The target is a PKD domain-containing protein.

Target sequence: MIITGIIPSPTPTPVPGEITAAFSADRRSGSAPIQVSFVDQSTGNPTSWVWNLGDGNTSTTRNVTHLYTTQGTYSVGLIVQNSASSGSIEKNGYITVT

Starting antibody Fv, numbered sequentially along each chain: VH: EVKLVESGGGLVAPGGSLKLSCAASGFTSNNYGMSWVRQTPEKRLEWVAYIKGDGSEKYYPDTVKGRFTISRDNAKNTLYLQMSSLKSEDTAIYYCIREELFGYYWGQGTTLTVSS VL: DVLMTQTPLSLPVSLGDQASISCRSSQTFPELPIQIELEWYLQKPGQSPKLLIYRVSFRASGVPDRFSGSGSGTDFTLKISRVEAEDLGVYYCFQSQQYPYTFGGGTKLEIK

Computed backbone of the complex, before any changes:
Amino acid sequence: MIITGIIPSPTPTPVPGEITAAFSADRRSGSAPIQVSFVDQSTGNPTSWVWNLGDGNTSTTRNVTHLYTTQGTYSVGLIVQNSASSGSIEKNGYITVT
Amino acid sequence: EVKLVESGGGLVAPGGSLKLSCAASGFTSNNYGMSWVRQTPEKRLEWVAYIKGDGSEKYYPDTVKGRFTISRDNAKNTLYLQMSSLKSEDTAIYYCIREELFGYYWGQGTTLTVSS
Amino acid sequence: DVLMTQTPLSLPVSLGDQASISCRSSQTFPELPIQIELEWYLQKPGQSPKLLIYRVSFRASGVPDRFSGSGSGTDFTLKISRVEAEDLGVYYCFQSQQYPYTFGGGTKLEIK
């Protein structure tokens, strides 16, 4: 699709080695137990990851599949790092288990 | 705004019992683990109890194991610490602590004095 | 148990000085800093402790960039590049890597 009359601003090029943390999930809600797959979308070439899944569980894998067994709302966080920089992101109330 | 408010502190004789409460409000997520941490008159901080968000796991250091019981009522957003067989060394400010994704959020504290 | 030893116990400074506080653990933490559950807290007079640094070097929200954390293995450091009056109080390191969770003994940052 070509959008005439609207020219998007150029995205700044990240400084070499700079990390921006990001992630997504395949779903955000469902009945217990619910399996959720989280995918790292960070930029800046991270080499290490720590997930906080909001229910007392953590993971150090780049991507994580987690089973939520108890009703509740859960925030999810991701910390990423490479040799030069680090980044973090928190998504509050991201997962709802009914 | 998020708040943790402890209550139930006071003066108790050695060997006595007391129950602390902590009311939580304003948090967008309710399944985080919670802890009690105490601060002695010498300003030392000591973790004394942990309970998992769903209540399924509890941990204590040896200094209080068998004397303290942590519990929670998630319908009321309230954390409890039941203390028995109290000793003078249990004298402290007791803080209710909630796990955040990164780090801990601390309550205001409630003071327990164990004195004859 | 993991013993956390802080030095110095008292750190007198003039406003504008650099300050450095050490925390040493009795056991080695994971090699990657991102995996080390080590935190720094500041307790200002009359207040409860508040988070400054988590996972060795990440500043908590709203913490000025004059605060920095570093370290690995058993040795960890909190630095303040230019001390301000609002920075005065007692600093604690804290590990939640393994039970029982333990604190350093505290470092009082105070005016000379």

All structures and outcomes described here were predicted computationally, and none was measured in an experiment.

## Variant 1: light I34A/Q35R

The double swap light I34A/Q35R, in CDR-L1, gave a poorer predicted binder than the starting design. Light I34 had rested against target strand residues S48, W49, V50, I79 and Q81, whereas alanine only grazed V50, I79 and Q81. Light R35 kept the glutamine's contact with target T60, reached V50 and hydrogen-bonded to S48. The lost hydrophobic packing probably outweighed these additions, although the swaps were not tested separately.

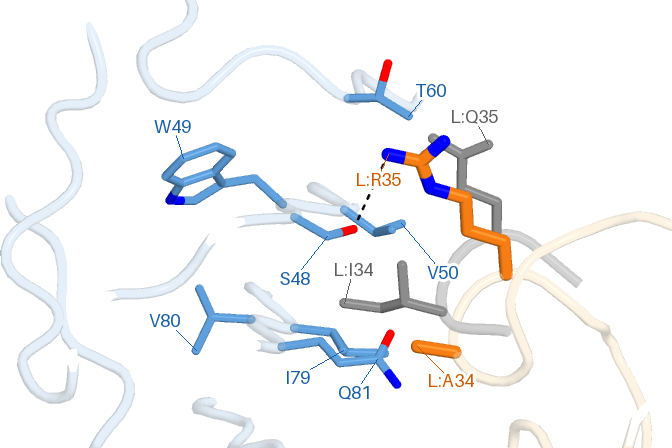
Light I34A/Q35R, with old side chains in gray, new ones in orange, and target residues including S48, V50, T60 and I79 in blue. In every panel, a dashed line is a polar contact in that particular model; the description keeps to bonds found in a majority of the models.

## Variant 2: heavy N31F/F102K

With heavy N31F/F102K, predicted binding was far weaker than for the starting design. Heavy N31 in CDR-H1 had hydrogen-bonded to target Y74 and the Q71 backbone, while heavy F102 in CDR-H3 lay against target G77, I79 and E90. The variant could not be placed reliably, so its contacts are unknown. Either removing the polar amide or putting a charge on a largely nonpolar patch could have hurt.

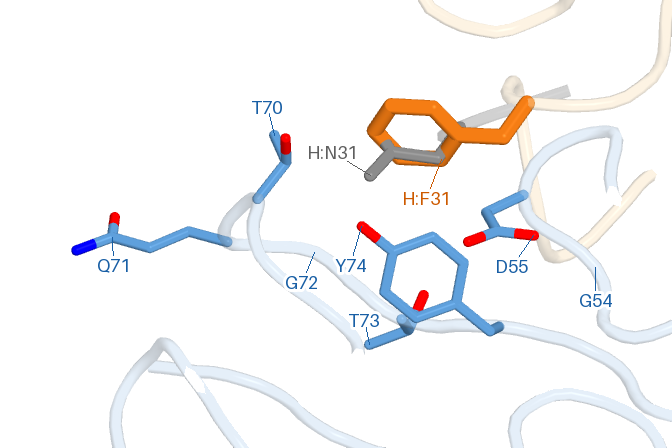
Heavy N31F, with target residues including T70, Q71 and Y74.

## Variant 3: light Y54D

The framework swap light Y54D weakened predicted binding. The tyrosine had leaned on target I79 and hydrogen-bonded to S88, but aspartate made no lasting contact. It was probably too short to span the gap, and a carboxylate is a poor partner for isoleucine.

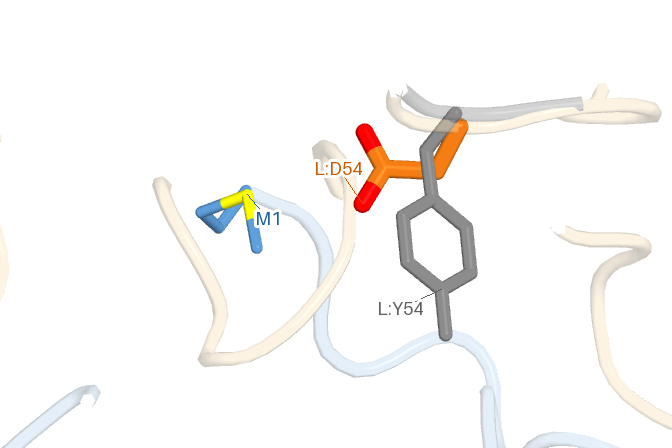
Light Y54D, with the old binder laid onto the new pose and target M1 drawn.

## Variant 4: light Q98Y

Predicted binding was essentially unchanged by light Q98Y in CDR-L3, so the starting design stayed. Neither glutamine nor tyrosine engaged the target consistently, which may explain the indifference. Light Y54 lost its packing against target I79 at no apparent cost.

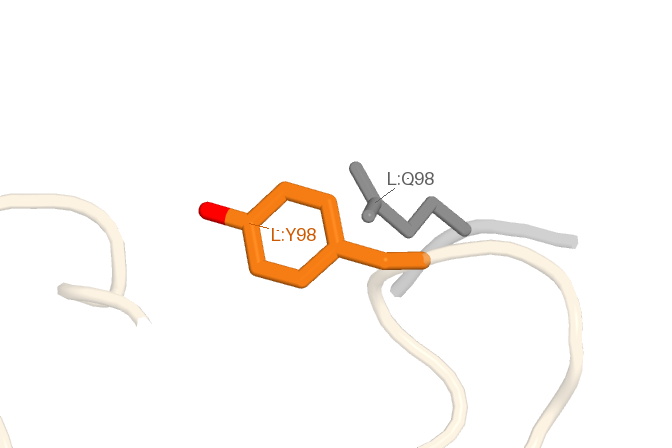
Light Q98Y, with no target residue near enough to draw.

## Variant 5: heavy S29T/light E31Y

Heavy S29T/light E31Y produced a better predicted binder, which became the best design so far. In CDR-H1, heavy S29 had only brushed target T73, Y74 and S75, and threonine, with its extra methyl group, settled against them. Light position 31 in CDR-L1 had no persistent contact before or after. The closer threonine fit is a plausible cause, but an indirect effect of removing the light-chain charge cannot be excluded.

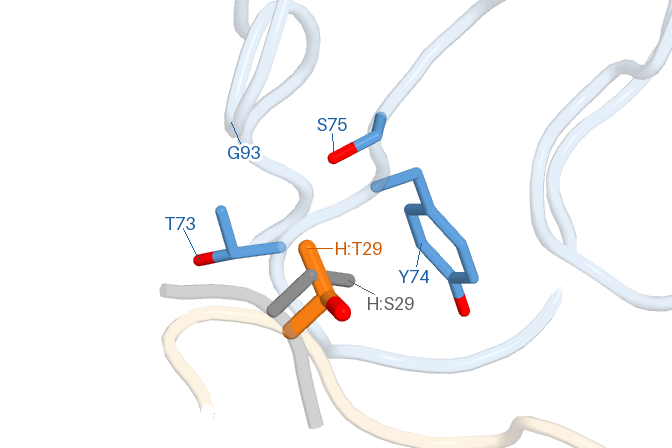
Heavy S29T beside target T73, Y74, S75 and G93.

## Variant 6: heavy G103T

Adding heavy G103T in CDR-H3 strengthened predicted binding, and the swap was carried forward. Neither residue held a contact with the target, but neighboring heavy F102 gained packing against target V50 and L78 while leaving E90. Light S57 gained a hydrogen bond to target Q81, and light Y54 lost its bond to target S88. Threonine restricts the backbone more than glycine does, so it may have steadied the loop and repositioned the adjacent ring.

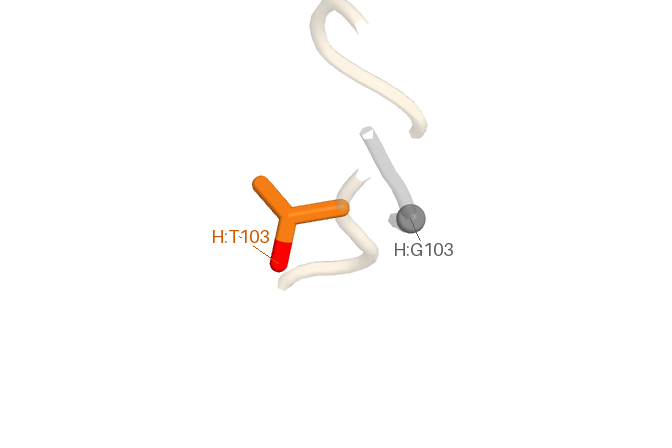
Heavy G103T, with no target residue within drawing range.

## Variant 7: heavy F102S/light S57T

Heavy F102S/light S57T was a far poorer predicted binder than the best design so far. The heavy F102 ring had covered target V50, N52, G77, L78 and I79, and serine offered only a hydrogen bond to E90. Heavy L101 also lost its backbone hydrogen bond to target N52. In CDR-L2, light T57 did not keep the serine's bond to target Q81. Uncovering the hydrophobic patch seems the likeliest cause, though both swaps may have contributed.

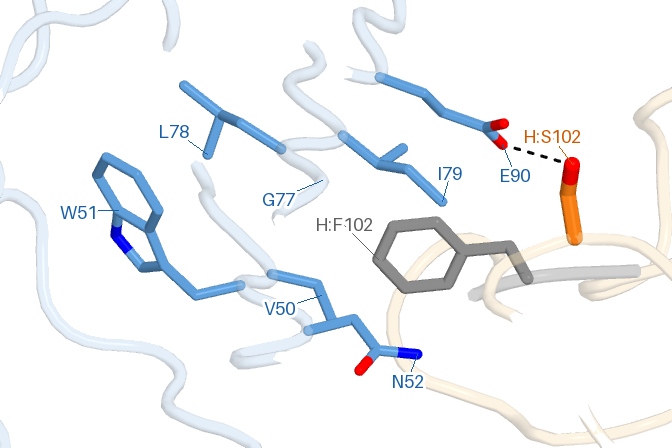
Heavy F102S among target residues including V50, N52, L78, I79 and E90.

## Variant 8: light P33S/Y101F

Predicted binding was weaker with light P33S/Y101F. In CDR-L1, light P33 had no stable target contact, and its replacement hydrogen-bonded to target Q81 while light S57 lost its own bond there. Light position 101 in CDR-L3 stayed off the target. The new bond thus looked like an exchange of partners, and losing proline may have loosened the loop carrying light I34.

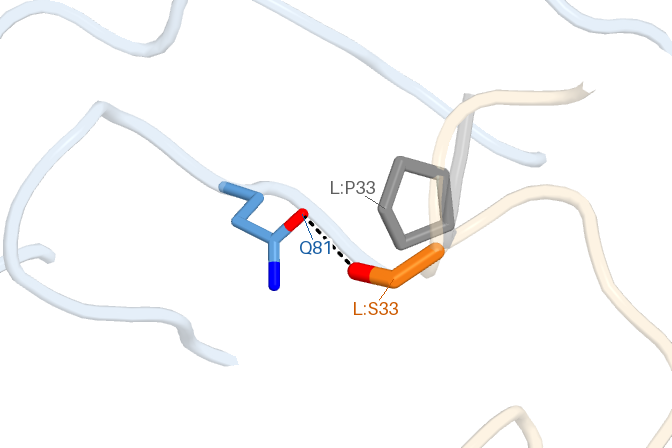
Light P33S next to target Q81.

## Variant 9: light F58W

Light F58W, in CDR-L2, made predicted binding much weaker. Tryptophan kept the phenylalanine's contacts with target I79 and S86 and extended to G87 and S88. However, light I34 came away from target S48 and I79, and heavy F102 from target V50. Despite some new packing by light Y54 and R55, the larger ring seems to have disturbed more valuable contacts than it added.

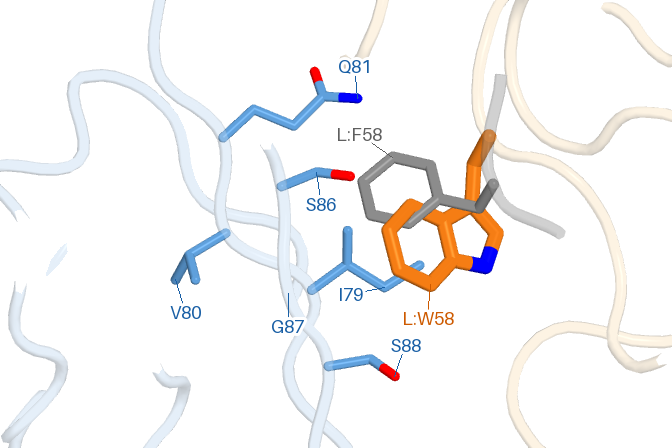
Light F58W with target residues including I79, S86, G87 and S88.

## Variant 10: light S57Y

Light S57Y yielded a poorer predicted binder. The serine's hydrogen bond to target Q81 gave way to a glancing contact, and heavy N31 lost its packing against target Y74. A small hydroxyl side chain probably fitted beside the target glutamine more easily than a bulky phenol.

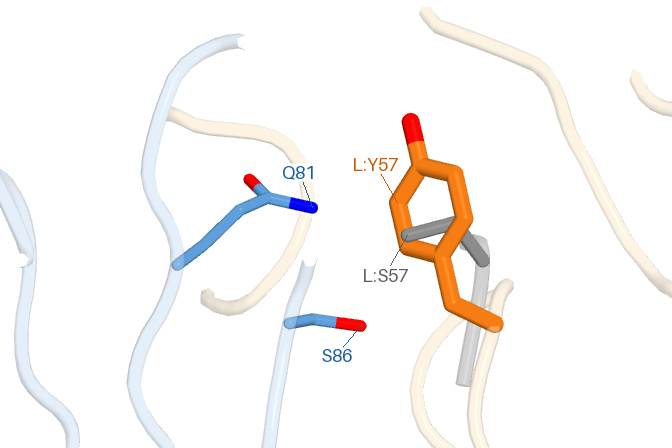
Light S57Y near target Q81 and S86.

## Variant 11: light I34V

Predicted binding was far weaker after light I34V. Isoleucine had spanned target S48, W49, V50, I79, V80 and Q81, whereas valine retained only V50, I79 and Q81. Heavy F102 also lost target V50, and light S57 its bond to target Q81. Since only a methylene was removed, the full reach of isoleucine across these strands appeared important, consistent with the earlier alanine variant.

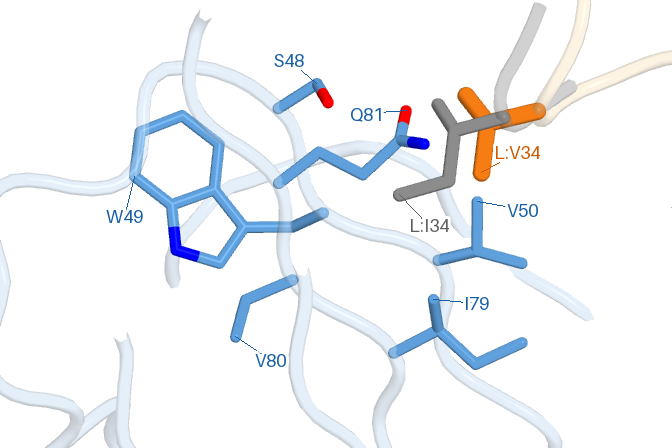
Light I34V against target S48, W49, V50, I79, V80 and Q81.

## Variant 12: heavy T29P/light F58Y

Combining heavy T29P/light F58Y gave a much poorer predicted binder. Heavy T29 had rested on target Y74, and light F58 on target I79 and S86, but no trustworthy arrangement emerged for the variant. Proline might have distorted CDR-H1, or the added hydroxyl might have crowded CDR-L2. There were no new contacts to decide between these explanations.

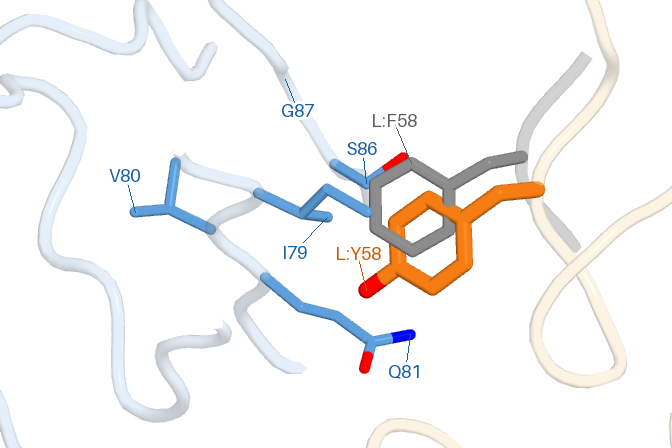
Light F58Y with target residues including I79, Q81 and S86.

## Variant 13: heavy Y32F/light R55L

Heavy Y32F/light R55L sharply weakened predicted binding. Heavy Y32 in CDR-H1 had sat against target G54, and phenylalanine only skimmed G54 and S75. In CDR-L2, light R55 had packed against target I79, which the shorter leucine hardly reached. The bond from light S57 to target Q81 also disappeared. Greater hydrophobicity apparently did not make up for lost reach.

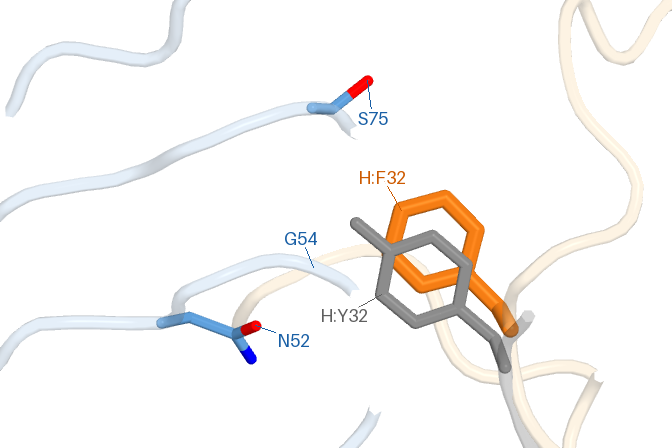
Heavy Y32F near target N52, G54 and S75.

## Variant 14: heavy T29D/E100T

With heavy T29D/E100T, predicted binding was stronger, making this the best design so far. Heavy D29 traded the threonine's packing against target Y74 for a hydrogen bond to S75, whose hydroxyl suits a carboxylate. In CDR-H3, heavy E100 had lightly touched target S75, and threonine instead brushed N52. The new bond may have helped, as may removing a nearby negative charge, but neither swap was isolated.

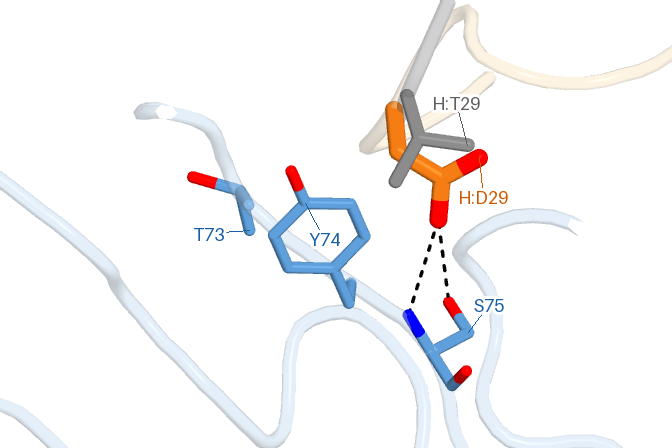
Heavy T29D beside target T73, Y74 and S75.

## Variant 15: heavy N31R/light Y54L

Heavy N31R/light Y54L was a far poorer predicted binder. Heavy N31 had lain against target Y74, while arginine made only marginal contact with T73, N92 and G93. Light L54 packed against target I79, which the tyrosine had by then only grazed. The antibody shifted on the target, however, and light I34 lost target W49, I79 and V80. That displacement probably cost more than the leucine supplied.

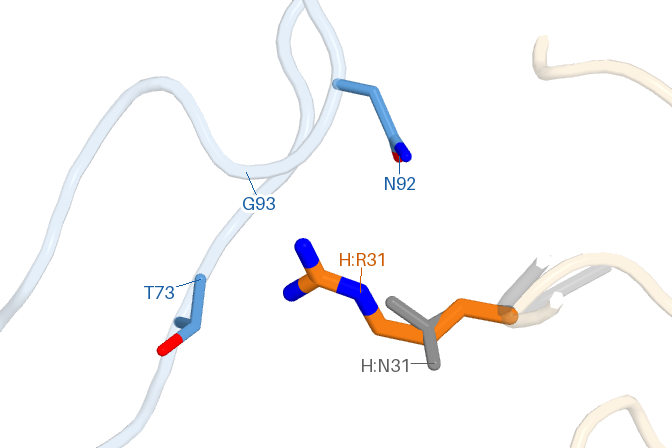
Heavy N31R, with the old binder laid onto the new pose and target T73, N92 and G93 drawn.

## Variant 16: light S57Y/F58V

Light S57Y/F58V left predicted binding much weaker. This time light Y57 both hydrogen-bonded to and packed against target Q81. Light V58 kept target S86 but lost the phenylalanine's contacts with I79 and Q81. The drop exceeded that for light S57Y alone, suggesting that the missing ring mattered, although the two variants had different parents.

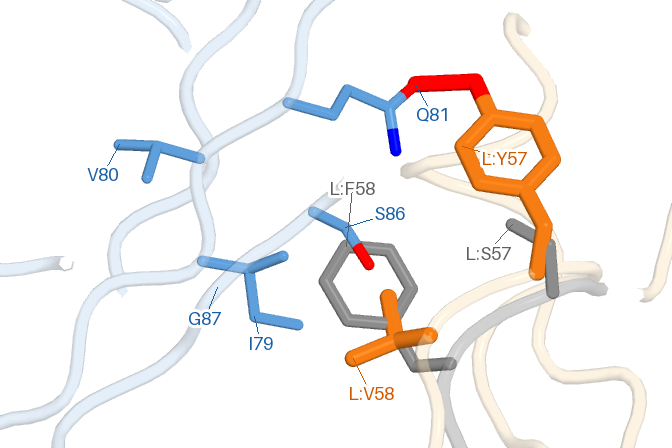
Light S57Y/F58V with target residues including I79, Q81 and S86.

## The final design and what the target wants

Variant 14 was the best overall and a far better predicted binder than the start, with a confidently modelled interface. It carried heavy S29D/E100T/G103T and light E31Y.

Final sequence: VH: EVKLVESGGGLVAPGGSLKLSCAASGFTDNNYGMSWVRQTPEKRLEWVAYIKGDGSEKYYPDTVKGRFTISRDNAKNTLYLQMSSLKSEDTAIYYCIRETLFTYYWGQGTTLTVSS VL: DVLMTQTPLSLPVSLGDQASISCRSSQTFPYLPIQIELEWYLQKPGQSPKLLIYRVSFRASGVPDRFSGSGSGTDFTLKISRVEAEDLGVYYCFQSQQYPYTFGGGTKLEIK

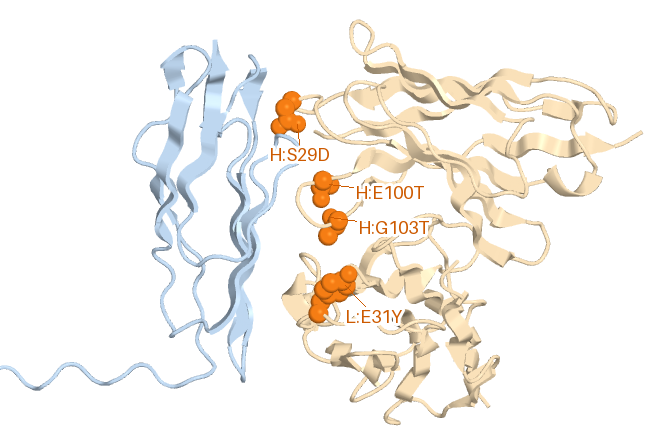
The whole final complex, with the target in pale blue, the binder in pale orange and side chains that differ from the start as orange spheres.

The predictions favored closely fitted hydrophobic side chains over the target strands around V50 and I79. Light position 34 needed the reach of isoleucine, and light 58 did best as phenylalanine. Heavy F102 covered the same surface, though it was replaced only in double swaps. Heavy L101, never varied, added packing and a backbone hydrogen bond to target N52.

Around that core, the predictions favored small polar residues: light S57 at target Q81, heavy D29 at target S75 and heavy N31 at target Y74. They also favored threonine over glycine at heavy 103, and keeping light Y54 and R55. The swaps to avoid were those that shortened or enlarged the core side chains, or added bulk at light 57 or heavy 31. New local contacts did not improve predicted binding when the core packing was lost in exchange.